# Redesigning a minibinder for a Staphylococcus eL8-family protein

The target was a ribosomal protein eL8/eL30/eS12/Gadd45 domain-containing protein from Staphylococcus.

Target sequence: MNQQQILNFLGLAMRAGKVKTGESVILAELKKHRLKLVLIASDASDNTKNNLINKCHSYQTPYRIISHRDDLGDALGKSARVNIGITDQGFAKKLMSMIDE

Starting minibinder, 91 residues: MSEEELLKKMEEEVEKAKEIAKKHGKELESVVINPEDGLLVLGTGEGTEVIADKNLVYIMPNYKDMKEYEASSVEEALKLAEKLFDEALSQ

Here is the predicted structure of the unmutated complex.
């Protein structure tokens, strides 16, 4: 699956109310086990990526490194985003399948 | 179809989905109605979810692989979503 198809499906997830963004929101949702997938921008700093990865591991939540912050933001109709949380298992599974192909 | 007509149709489909869920011993727990975007989302708490996005329909039976369908119109997409939801819950 190409990057644009993945980003288009992410946009559907946003419109379906299945997306959270913002570092503090993501951390709170991780602690509550409400995130089923975390997307991390490939152009996030190493510190940002490592911190998010460590948190995802601590809360047993899958993550994927994908795209760039501007593309992720555009997919959501938002400004640049370095972290995106998916709250729905079905959307998370589909996104991981698309990314891993 | 006007936005008002689409909203009424979506509300009717939500009521049908509630009855379908009860028929299968489930409860409709996730509902998004957005006629401006042509979007209807219907889901149970167990991971069966159907999404009508304009004329496209996505079905995720019990968190299994999502399948995508294309209908001839928004109204036909809503009818297809109802059918697929019922079928997914019967499995």

The site combined hydrophobic helix residues of the target (F9, L12, A16 and F91) with charged ones, including R15, K18, D88 and K94. The binder met it with four strands and a loop carrying Y63 and M66. All structures and binding effects described here were predicted, not measured.

Each candidate was made from the best design so far, and its changes were kept only if predicted binding improved.

## P61→Y

The P61→Y candidate seemed, in the prediction, to bind less strongly than the starting design. Binder P61 sat in a loop with no steady target contact, and the variant could not be placed reliably on the target. Proline restricts the backbone, so it may have helped shape the loop leading to binder Y63 and M66.

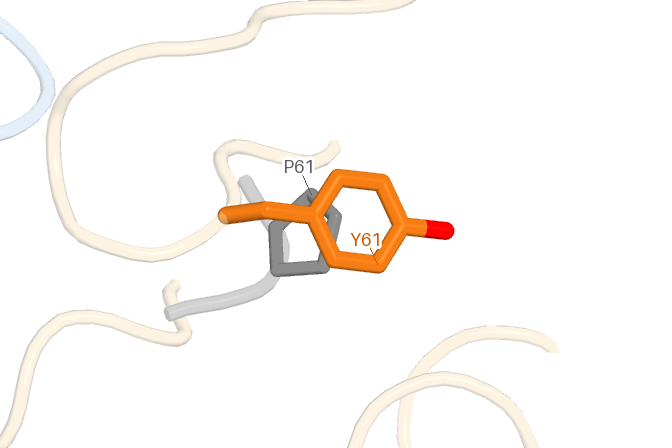
P61→Y is overlaid on the earlier pose, with the old side chain gray and the new one orange; target residues, blue in close-ups, are too distant to appear. Only one of the repeated predictions is pictured each time, with dashes for its possible hydrogen bonds; the discussion ignores those that don't recur across predictions.

## M66→R

The modelled interface for M66→R was likely worse than the starting one. The loop methionine had rested against target F9 and K94, while arginine left the binding arrangement uncertain. A positive charge probably suited neither the aromatic ring nor the lysine.

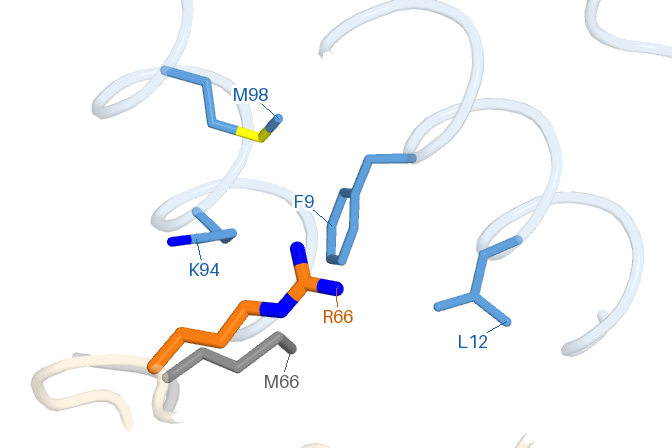
M66→R is overlaid on the earlier pose beside target F9, L12, K94 and M98.

## V32→T + L39→V + M60→I + D65→E

Next to the starting design, this candidate was predicted to bind better, and all four changes were carried forward.

On the binder's first strand, T32 kept valine's contact with target A16 and added a hydrogen bond to its backbone. On the second, V39 touched target R15 and A16, where leucine had touched only R15. On the fourth, position 60 traded target F91 for G90, while loop position 65 still made no steady contact. Binder N34 also gained a hydrogen bond to the backbone of target R15, and binder D37 settled against that arginine. The compact, branched side chains may have allowed a closer fit, but no single change can take the credit.

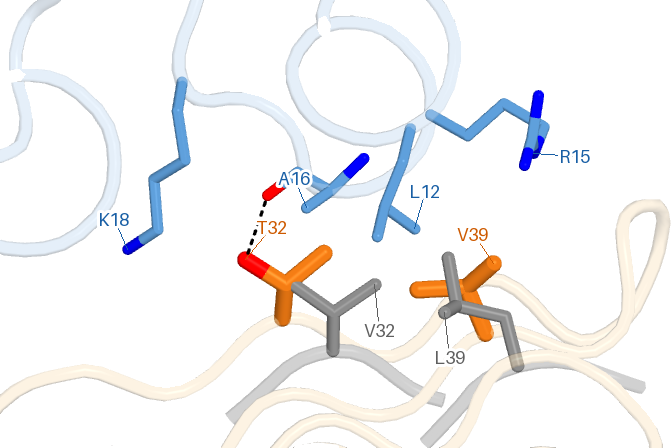
L39→V and V32→T are shown with target L12, R15, A16 and K18.

## V39→R

The computed binding call for V39→R was a large loss. Valine had lain against target R15 and A16, and no dependable pose emerged with arginine. A long, positive side chain probably crowded this spot and repelled target R15.

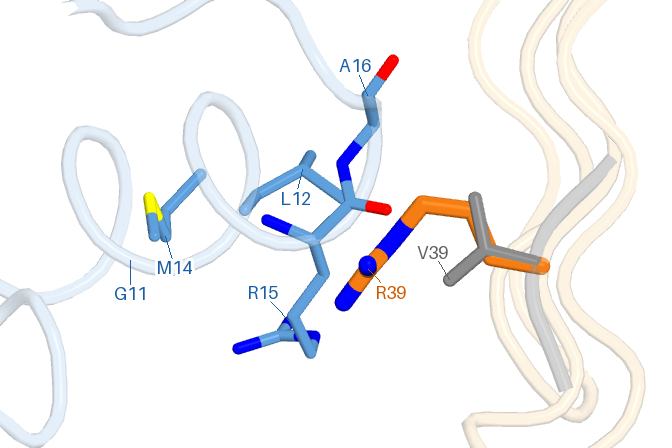
V39→R is overlaid on the earlier pose near target L12, M14, R15 and A16.

## E49→M

If I had to sum up the prediction for E49→M, it'd be "far better". On the third strand, glutamate had formed a salt bridge with target K18 but also sat near the negative charge of target D88. Methionine instead packed against target G90 and F91.

The pose shifted too. Binder V41 moved from target A16 to F91, binder I51 gained contact with target L12, and binder S30 switched its hydrogen bond from target K18 to D88. Removing repulsion and covering hydrophobic surface apparently outweighed the lost salt bridge. This became the best design so far.

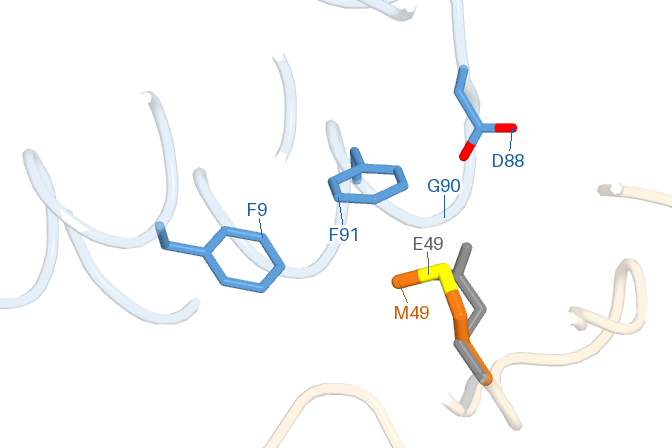
E49→M is shown with target F9, D88, G90 and F91, with the old binder overlaid on the new pose.

## V31→E

The V31→E candidate appeared to bind less strongly in the model than the best design so far. Both residues at this first-strand position only grazed target K18, so the contacts did not explain the drop. Valine's greater preference for strands may have mattered.

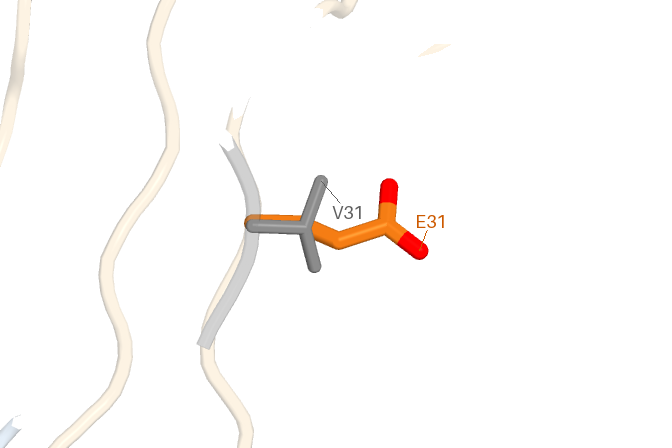
V31→E is shown with no target residue near enough to draw.

## M49→T

The predicted interface for M49→T was likely far worse than that of the best design so far. Methionine had covered target G90 and F91, whereas threonine merely brushed G90. Binder Y63 and M66 also lost contacts with target K94. As with the original glutamate, the result suggested that this position needed a long, nonpolar side chain.

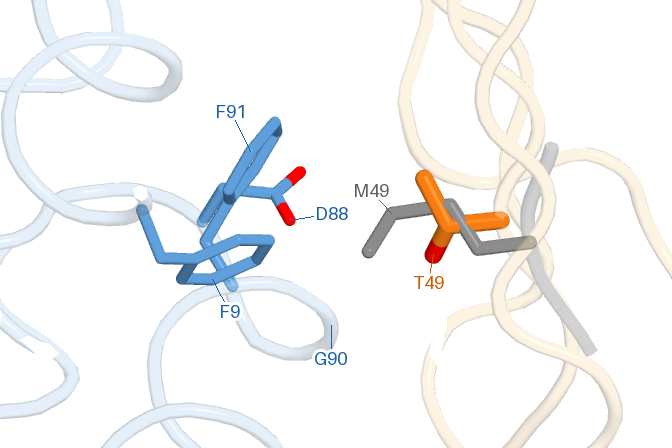
M49→T is shown with target F9, D88, G90 and F91.

## M66→L

Compared with the best design so far, M66→L was predicted to bind far worse. Leucine still touched target F9 and K94, but a backbone hydrogen bond to K94 passed from binder Y63 to K64. Branching may have displaced the loop, although the contacts hardly explained so large a loss.

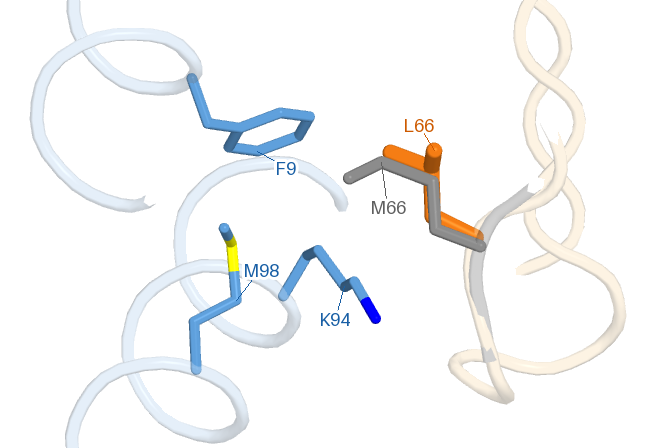
M66→L is shown with target F9, K94 and M98.

## Y58→D

The modelled verdict on Y58→D was a loss. The fourth-strand tyrosine had leaned on target L12, which aspartate scarcely reached. A short, charged group was presumably poor cover for a leucine.

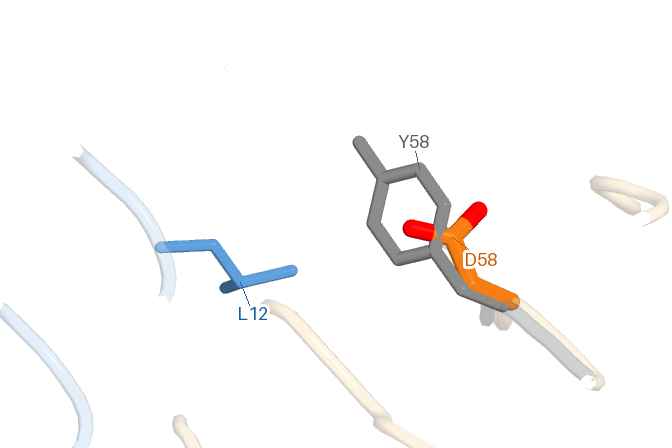
Y58→D is shown with target L12.

## G43→Q

In a word, the prediction for G43→Q was "better". The second-strand glycine had made no steady contact, while glutamine formed a hydrogen bond to target D88, replacing the one from binder S30. A neutral amide can pair with an acid without repulsion, which may explain the gain.

Binder T32 lost its bond to the backbone of target A16, but binder Y63 gained contact with target S97, and binder E65 gained a backbone hydrogen bond to target K94. The change was kept.

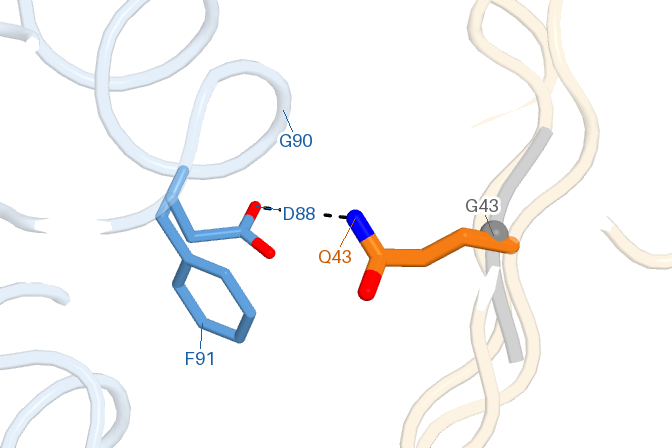
G43→Q is shown with target D88, G90 and F91.

## E13→A

In the model, E13→A seemed to bind about as strongly as the best design so far, and it was not kept. Neither residue at this position in the binder's first helix engaged the target. Binder Y63 swapped its packing from target S97 to G90 at no apparent cost.

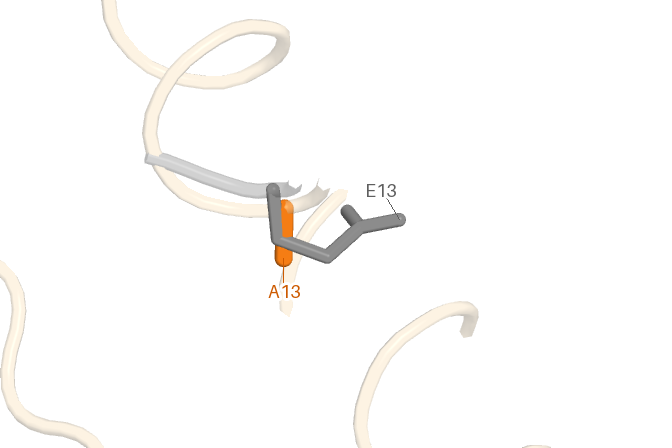
E13→A is shown with no target residue in drawing range.

## N34→Q + V39→T + Y58→F + Y63→R

This candidate's computed interface was likely far worse than that of the best design so far. Binder Y63 had packed against target K93 and S97 and made backbone hydrogen bonds to K94 and S97, and arginine kept none of this. Binder Q34 touched target R15 without asparagine's backbone bond, while binder T39 replaced valine's packing with a hydrogen bond to R15. Binder F58 kept target L12 and added F9.

The pose shifted, separating binder V41 from target F91 and binder Q43 from target D88. A new salt bridge between binder E68 and target K94 evidently did not compensate. Losing Y63 was a plausible cause, but it was not tested alone.

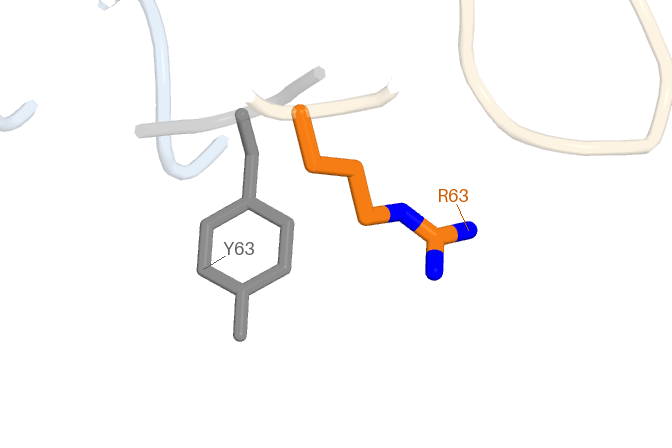
Y63→R is shown with the old binder overlaid on the new pose and no target residue close enough to draw.

## K64→Q

Beside the best design so far, K64→Q was expected to bind far worse. The loop lysine had only skimmed target K94 and S97. Glutamine gained a backbone hydrogen bond to K94, but binder Y63 lost its backbone bonds to both target residues and its packing on S97. The lysine may have mattered mainly for positioning its neighbor.

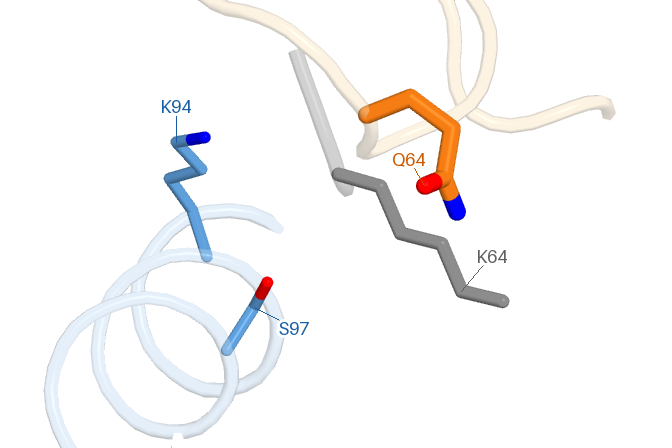
K64→Q is shown with target K94 and S97.

## Y58→G

The predicted call for Y58→G was a large loss. Glycine gave up the contact with target L12, while binder Y63 let go of target S97 and binder E65 lost its bond to target K94. Together with Y58→D, this suggested a need for hydrophobic bulk here. Glycine may also have loosened the strand.

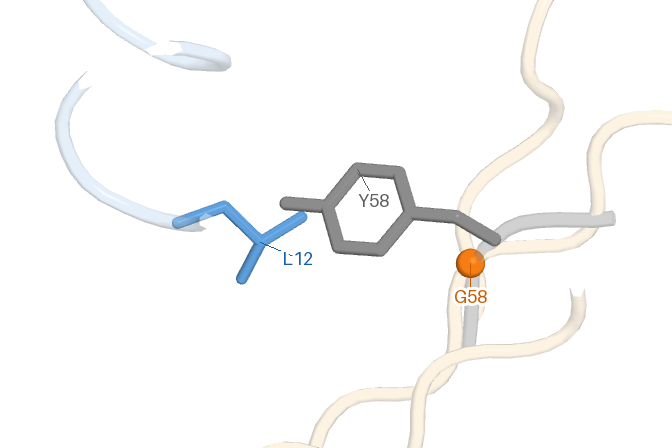
Y58→G is shown with target L12.

## S72→K

My one word for the S72→K prediction would be "neutral". This binder loop position had no steady target contact before or after, which probably left the added charge little to act on. Serine stayed.

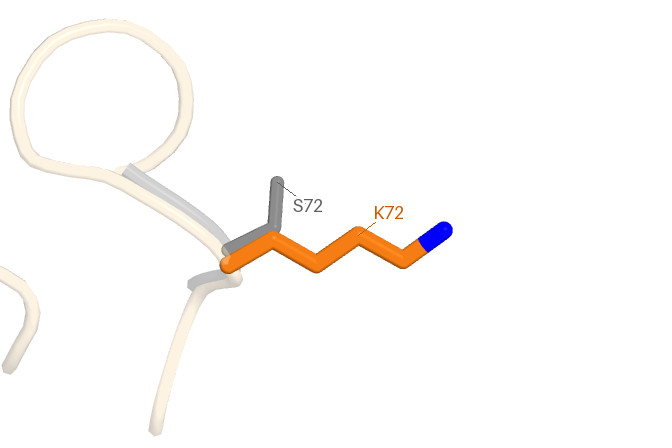
S72→K is shown with no target residue near enough to appear.

## N34→D + M66→L + F85→L + A88→I

This candidate seemed, by computation, to bind far less strongly than the best design so far. Binder D34 lost asparagine's hydrogen bond to the backbone of target R15, and binder L66 kept target F9 but lost K94. Binder Y63 and E65 also lost backbone bonds. Positions 85 and 88, in the binder's second helix, had no steady target contact either way. M66→L had caused a large predicted loss alone, making it a likely contributor.

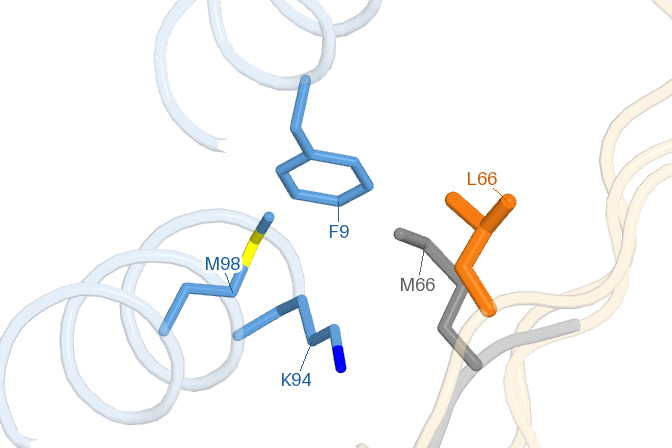
M66→L is shown with target F9, K94 and M98.

## E36→K

The modelled interface for E36→K was likely equal to that of the best design so far, and the change was dropped. Neither loop residue made a lasting target contact. Binder E65 lost its backbone bond to target K94, suggesting that this bond was dispensable.

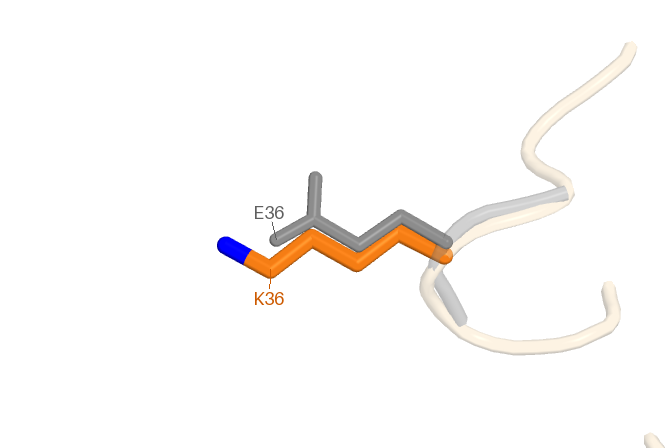
E36→K is shown with no target residue close enough to draw.

## S30→V + T32→N + D53→N + E65→M

Next to the best design so far, this candidate was predicted to bind far worse, and it had no reliable pose. Previously, binder S30 had grazed target D88, binder T32 had touched target A16 and hydrogen-bonded to K18, and binder E65 had made a backbone bond to target K94. On the third strand, binder D53 had contacted target L12 and formed a salt bridge with R15. Neutral asparagine cannot make that bridge, a possible cause that could not be separated from the other changes.

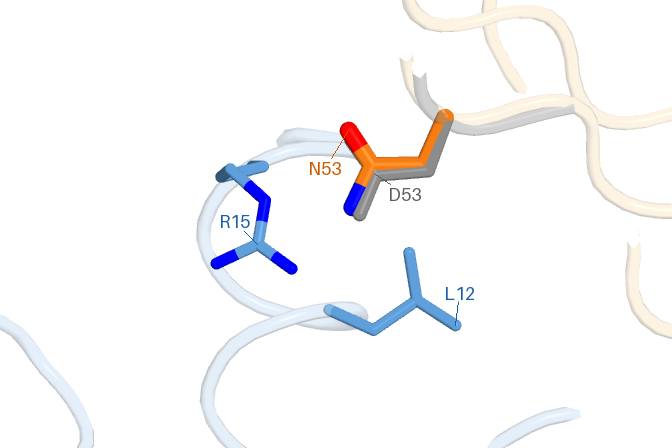
D53→N is overlaid on the earlier pose beside target L12 and R15.

## The final design

The best design overall carried V32→T + L39→V + G43→Q + E49→M + M60→I + D65→E. Its interface was modelled with confidence, and it was predicted to bind far better than the start.

Final sequence: MSEEELLKKMEEEVEKAKEIAKKHGKELESVTINPEDGVLVLQTGEGTMVIADKNLVYIIPNYKEMKEYEASSVEEALKLAEKLFDEALSQ

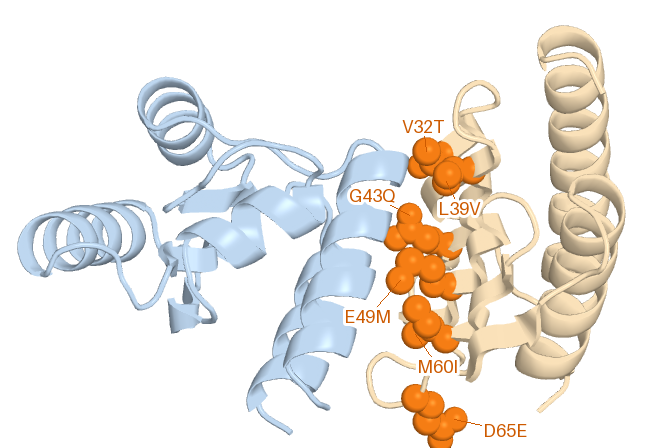
The final complex is shown with the target pale blue, the binder pale orange and the changed side chains as orange spheres.

## What this target wants from a binder

The predictions favored a hydrophobic strand face, with binder M49, V41 and I51 over target F91, binder I51 and Y58 over target L12, and binder I60 and M66 against target F9 and K94. Single changes supported a long nonpolar side chain at binder position 49, hydrophobic bulk at 58, methionine over leucine at 66, and valine over arginine at 39.

Around that face, they favored matched polar partners, most clearly binder Q43 with target D88. Binder T32 paired with target K18, and binder N34 and D53 with target R15, though these positions were only changed in groups.

The predictions argued against arginine at binder positions 39 and 66, an acid at 31, 49 or 58, and tyrosine in place of P61. They also favored leaving the binder's Y63 loop undisturbed, since several of the large predicted losses coincided with breaking its backbone hydrogen bonds to target K94 or S97.